Scientist: The target is the bacterial Thoeris protein ThsB, a TIR-like domain-containing protein.

Target sequence: MNYRNGNYSAFYVSEPFDEYSLGARQAHDFCYYSLLGAWKKKDSNFPFIDSHNKTYSVRDGSDWEGTLKPRLHKRLMNSKNIILFLSSITKESRALREELQYGIGVLRLPVIVVYPELENTNIVDSSRRDFSSSVKRLWDNLPIFKKMMNAVPTIHVPFKKDLIARALSDEEFTVQSESRPGAYFYSI

Starting minibinder: MSYEDLTEEEKAERLLRRLREVLREVEEAERRIDAGEDLEDIKRDLFRAMDEYNEAVNEGNEARLYIPEVEEVFRKMIRVRNKLILLAEEEKQ

Predicted structure:
């Protein structure tokens, strides 16, 4: 029995930008991390336990194989799941592609997918049986994720404190889970 | 007077004041986007406001403060940032 003792959620930048955006100097998703941090500081029961206490900074550079890639793998190995932010500006990067390939493909980590631009009513279509066209279009921004997302359990939520907390506390979306692979949403 | 000398209420008022300034700058950035102003100028000003957001929230986090404006400003800030970035990418095409 080879059980990984992951007590953390891997927090990953989903919005790699060129150098004129918020930039690698400030790390992608820094404001997402700040808000999650604020929720945790106000409410110690908020279940975010980050495998990294700093925003992961991604620069394509000369030390990918010797430093960045091994560090990314180590963080994923210590994680119980992945929190992935997906928005209209999300693009694949070398680091994001690697974390999904290793985290999903090798480690079989479940994914909590957060949609900062969507409300809960925008996650599912009017039938409440399928994902909305808005969500499906966003998957096209990350083809590697779209290809791999059904290999593990994935839970899809808007950027709302209570829904993120629910997903983080949900044993069905941890590496120890016996949940069937596939894409899920909460009905409320 | 140092930050540590402030009462809890004074610290909360300081956080509210800083976040309201960020909101004003975010709303101004959106107005400038809609008016067709230069995207590089708007980007510089918006990113400075986003840096201020992070600094204000980090300060409040150290004091264990949370006010609803943390989330409210965040949502508008992200929407306007994404609008700017998408438009800037279209101009590069």

Every structure and binding effect we discuss is computed, not measured.

Does E71D in the binder cost us anything in binding?

Colleague: Yes, predicted binding drops, so the starting design remains our template. E71, on helix 3, only grazes the target's L35, W39 and F159. The shorter aspartate hydrogen-bonds to W39, but the binder shifts: its R75 loses a hydrogen bond to the F159 backbone, and its I78 and I85 come off target C31 and F17. Those losses seem to outweigh the new bond.

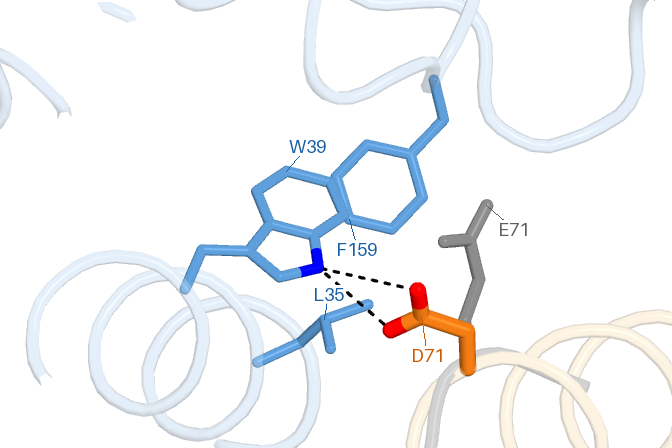
E71D beside target L35, W39 and F159, with the old side chain gray, the new one orange and target residues blue. Dashes in these pictures mark polar contacts in a single prediction; some don't hold up in repeat predictions, and the text doesn't count them.

Scientist: Do Y53L, R81K and L86F together make the binder stickier?

Colleague: No, it is predicted to be far less sticky. In the template, Y53 on helix 2 rests against target C31. On helix 3, R81 forms a salt bridge with target E15 and a hydrogen bond with Y32, while L86 lies against target S88 and I89. Lysine keeps arginine's charge but has less reach and fewer ways to donate hydrogen bonds. Still, this variant cannot be placed reliably on the target, so no single change can be blamed.

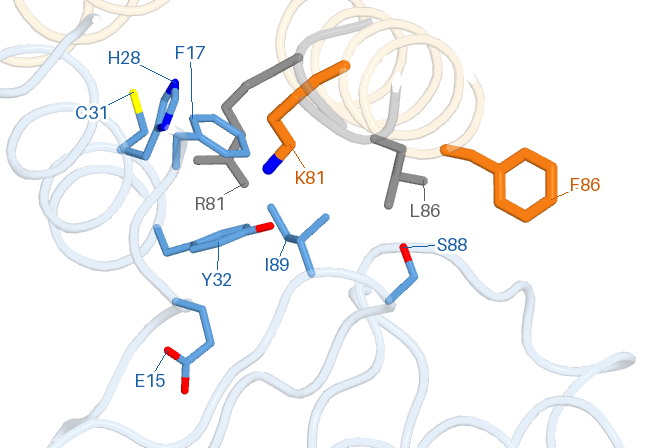
R81K and L86F, with target residues including E15, Y32, S88 and I89.

Scientist: What happens when the binder carries E71M and N82D?

Colleague: Predicted binding deteriorates sharply, again with no trustworthy placement. Binder N82, on helix 3, touches target I89 and hydrogen-bonds to E117. Aspartate would replace that donor with a negative charge facing another. Repulsion is a plausible cause, though E71M may contribute.

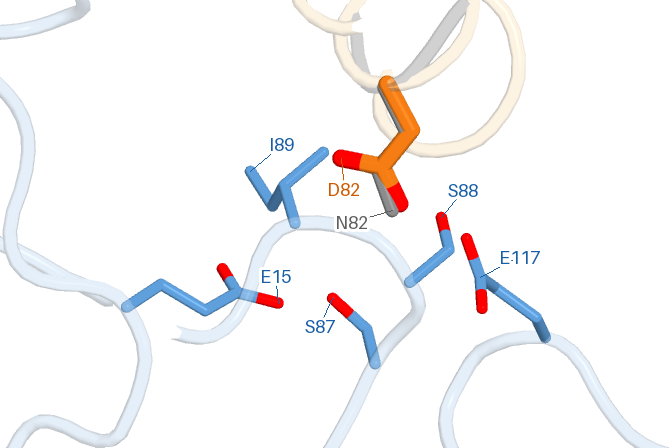
N82D near target E15, I89 and E117, with the variant laid onto the earlier design's pose.

Scientist: Do Y53V and I78F improve complementarity at the interface?

Colleague: No, modelled binding worsens. The small valine gives up tyrosine's contact with target C31. Phenylalanine at 78 keeps isoleucine's contacts with target C31 and Y32 and adds F159, but the binder shifts. Helix 3 gains contacts, including a salt bridge from E71 to target K160, while binder N54 and V57 leave target S34 and binder N61 leaves target K41. One helix appears to gain at the other's expense.

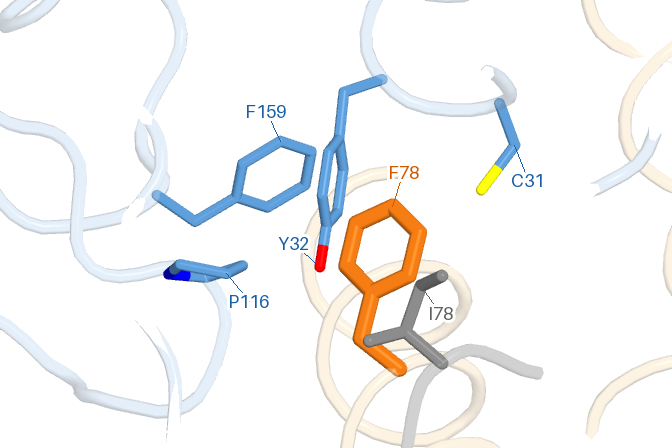
I78F with target C31, Y32, P116 and F159.

Scientist: Give me a verdict on F47I with D51M: tighter, looser or the same?

Colleague: Looser, by prediction. Both sit on helix 2. Isoleucine still touches target L22, as phenylalanine does, while methionine merely leans on target Q26, where aspartate makes a hydrogen bond. Losing that bond or the broad aromatic ring could be responsible.

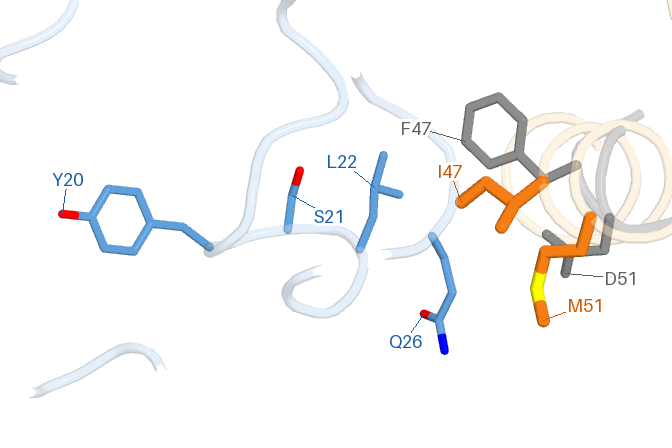
F47I and D51M with target Y20, S21, L22 and Q26.

Scientist: How does I42V affect the thermodynamic favourability of binding?

Colleague: It goes up in the prediction, and this becomes the template. Position 42, on helix 2, makes no lasting target contact with either side chain. Binder F47 gains a contact with target H28, so the effect may be indirect, but the contacts don't show how removing a methyl group brings that about.

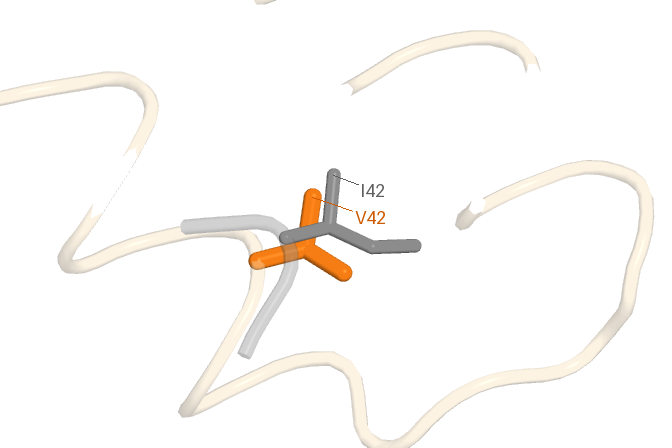
I42V, with no target residue close enough to be drawn.

Scientist: Does L86R cost us any binding?

Colleague: Yes, a great deal of predicted binding is lost. Leucine sits against the target loop at S88 and I89, whereas arginine finds no steady partner. Elsewhere, target W39 trades its hydrogen bond with binder Y66 for one with E71. The loop probably suits a compact nonpolar side chain better than a long, charged one.

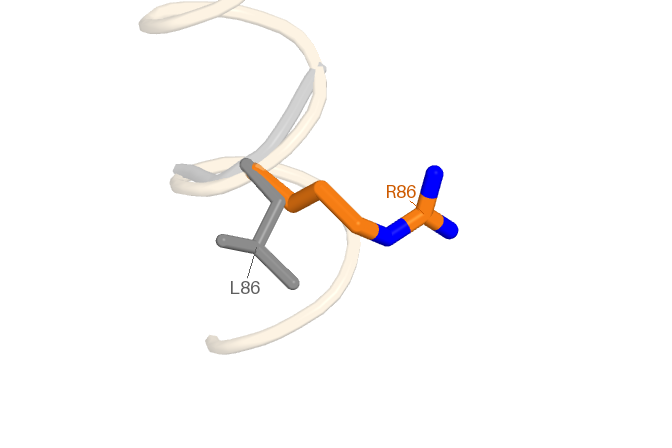
L86R, with the old binder laid onto the new pose and no target residue near enough to draw.

Scientist: Does F74H make the binder stickier?

Colleague: No, much less sticky, as computed. F74, on helix 3, nestles among target C31, Y32, L35 and F159. Histidine touches the same residues, but brings a polar ring into a largely nonpolar patch without gaining a hydrogen bond there, which may be costly. The binder's loop also loosens, with N61 leaving target A38 and Y66 leaving target W39, although binder E71 gains a salt bridge to target K42.

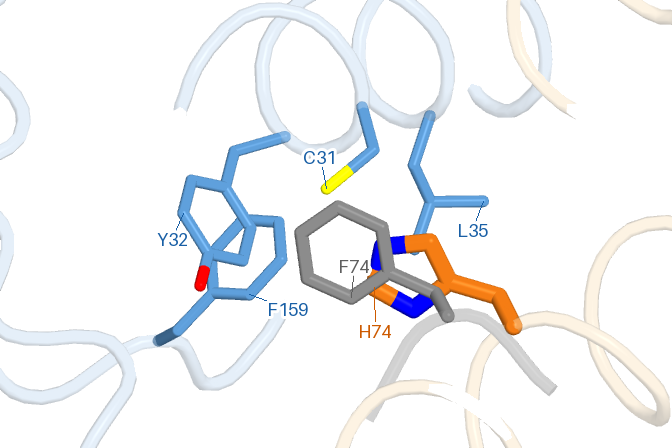
F74H among target C31, Y32, L35 and F159.

Scientist: What happens to binding with I78M?

Colleague: It is expected to deteriorate greatly. Isoleucine touches both target C31 and Y32, while the more flexible methionine keeps only Y32. Binder Y66 again loses its hold on target W39, though binder N61 gains a hydrogen bond to the target's S34 backbone. In this template, methionine may leave C31 poorly covered.

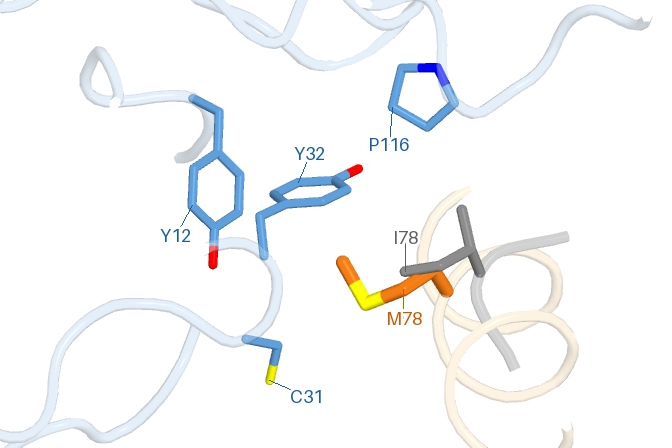
I78M with target Y12, C31, Y32 and P116.

Scientist: Do Y53W, N61D and I78M together improve complementarity?

Colleague: Yes, predicted binding improves, and all three enter the template. Tryptophan extends position 53's reach from target C31 to S34 and L35. In the binder's loop, D61 keeps target K41, whose charge should suit it, but loses A38. M78 now touches both target C31 and Y32. Since I78M alone does badly, its companions evidently compensate, perhaps through tryptophan's larger surface, but this round doesn't separate them.

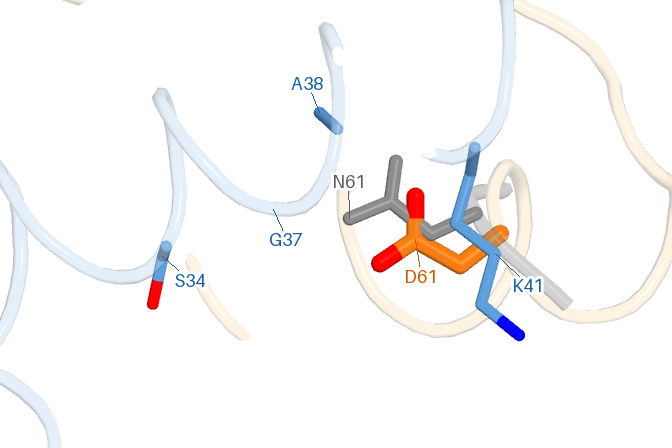
N61D with target S34, G37, A38 and K41.

Scientist: And your verdict on F74H in this template: tighter, looser or the same?

Colleague: Far looser, according to the prediction. The binder adopts a different pose, in which histidine hydrogen-bonds to the backbone of target V106 and abandons phenylalanine's patch of C31, Y32, L35 and F159. That fits a polar ring being poorly accommodated in the patch without a partner.

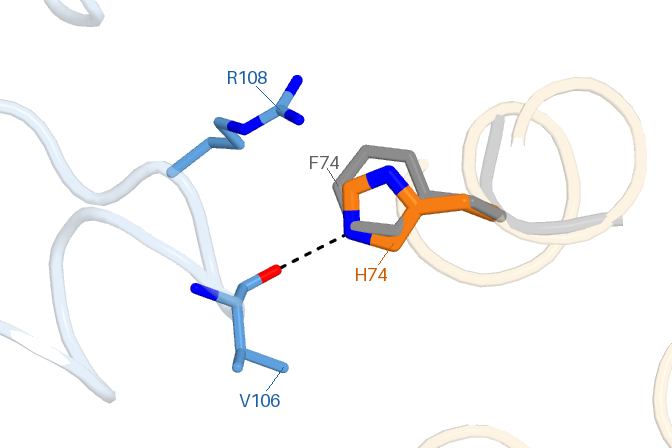
F74H with target V106 and R108, the old binder laid onto the new pose.

Scientist: How is the favourability of binding affected by V57L?

Colleague: Computed favourability goes down. V57, on helix 2, just brushes target S34 and A38, and the longer leucine settles against both. The contacts don't explain the loss, but they do show that added contact need not help.

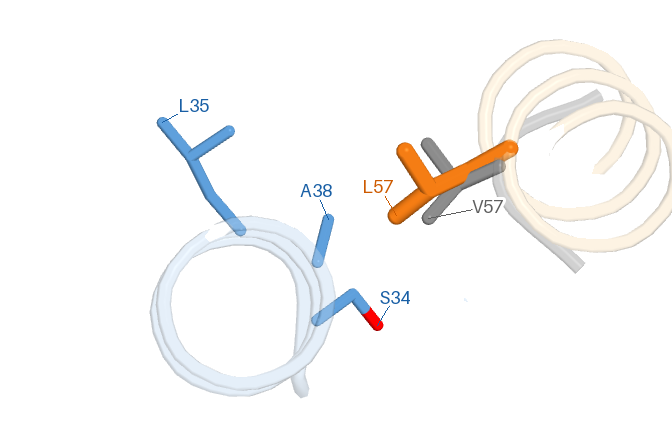
V57L with target S34, L35 and A38.

Scientist: Do F47N and N54R cost us anything?

Colleague: Yes, the predicted loss is large. Asparagine at 47 gives up phenylalanine's contact with target H28, and binder M50 loses H28 too. N54, also on helix 2, hydrogen-bonds to the target's A27 backbone and to S34, whereas arginine only lies against target F30. Aromatic packing and close hydrogen bonds disappear together, and either could matter.

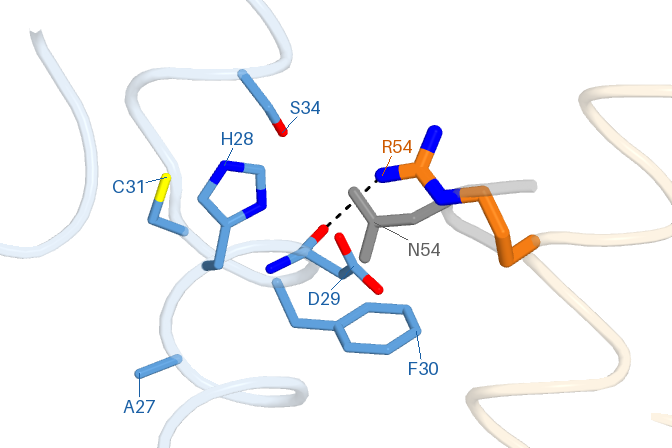
N54R with target residues including A27, H28, F30 and S34.

Scientist: Does pairing V42I with F74H make the binder stickier?

Colleague: No, it is modelled as less sticky. The restored isoleucine still has no lasting target contact, and H74 again leaves the nonpolar patch for the target's V106 backbone. As the pose shifts, binder Y66 loses target A38, and binder R75 loses its bond to the target's F159 backbone. The setback is smaller than with F74H alone, for no evident reason.

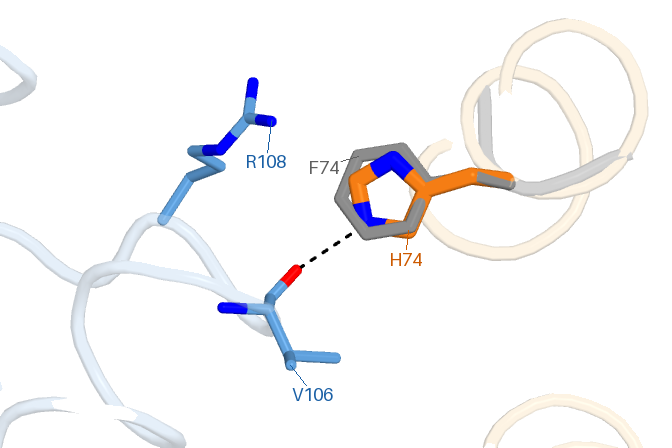
F74H near target V106 and R108, with the old binder laid onto the new pose.

Scientist: What happens when the binder carries P68E and F74H?

Colleague: Predicted binding improves, and both changes are kept. H74 retains phenylalanine's contacts with target C31, Y32, L35 and F159 and adds a hydrogen bond to the C31 backbone. The binder shifts, so that its F47 reaches target F17, its D51 meets A27 and its N54 bonds to the F30 backbone. In exchange, its D61 loses target K41, and its Y66 loses A38 and the bond to W39.

Neither proline nor glutamate at 68 steadily touches the target, yet P68E is all that separates this variant from F74H alone in the same template. Replacing a rigid proline early in helix 3 may let the binder settle where histidine has a partner.

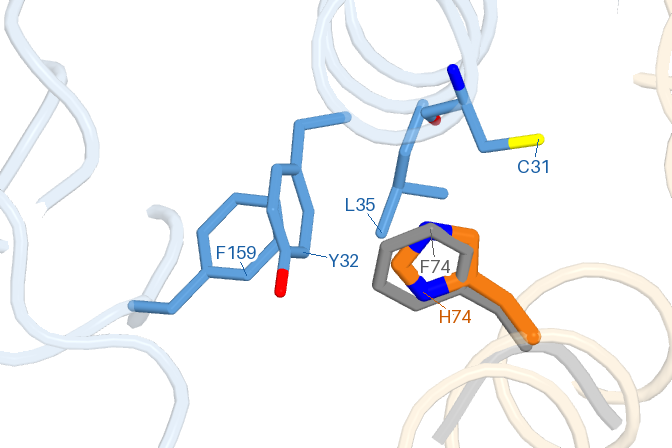
F74H with target C31, Y32, L35 and F159.

Scientist: Which design comes out best overall?

Colleague: That one, which is predicted to bind far better than the start, with a confidently modelled interface. It carries I42V, Y53W, N61D, P68E, F74H and I78M.

Final sequence: MSYEDLTEEEKAERLLRRLREVLREVEEAERRIDAGEDLEDVKRDLFRAMDEWNEAVNEGDEARLYIEEVEEVHRKMMRVRNKLILLAEEEKQ

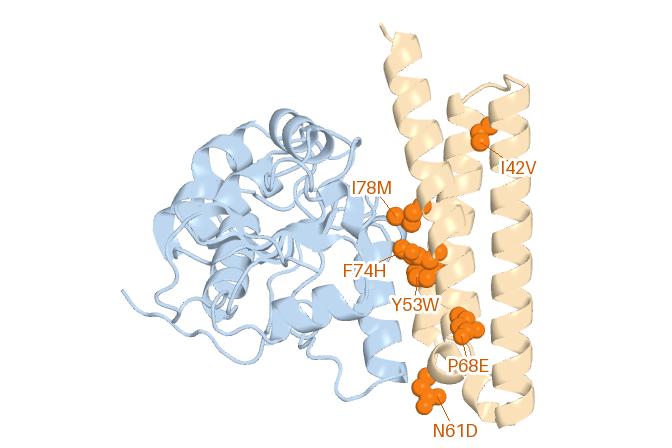
The whole final complex, with the target pale blue, the binder pale orange and side chains that differ from the start as orange spheres.

Scientist: So what does this target want from a binder?

Colleague: The predictions favor covering the target's C31, Y32, L35 and F159 with rings and nonpolar side chains, here binder W53, H74, M77 and M78. Context matters: histidine at 74 beats phenylalanine only alongside P68E, and methionine at 78 succeeds only with Y53W and N61D.

On helix 2, they favor an aromatic at 47 against target F17 and H28, and short hydrogen-bonding residues at 51 and 54 for target A27, H28, F30 and S34. On helix 3, they favor R81 opposite target E15, a neutral donor at 82 for target E117, aliphatic I85 and L86 against target I89, and E89 opposite target K91. Several of these preferences rest only on contacts or combined changes.

They argue against arginine at 86 and leucine at 57 and, less certainly, against a negative charge at 82, arginine at 54 and smaller side chains at 47 or 53.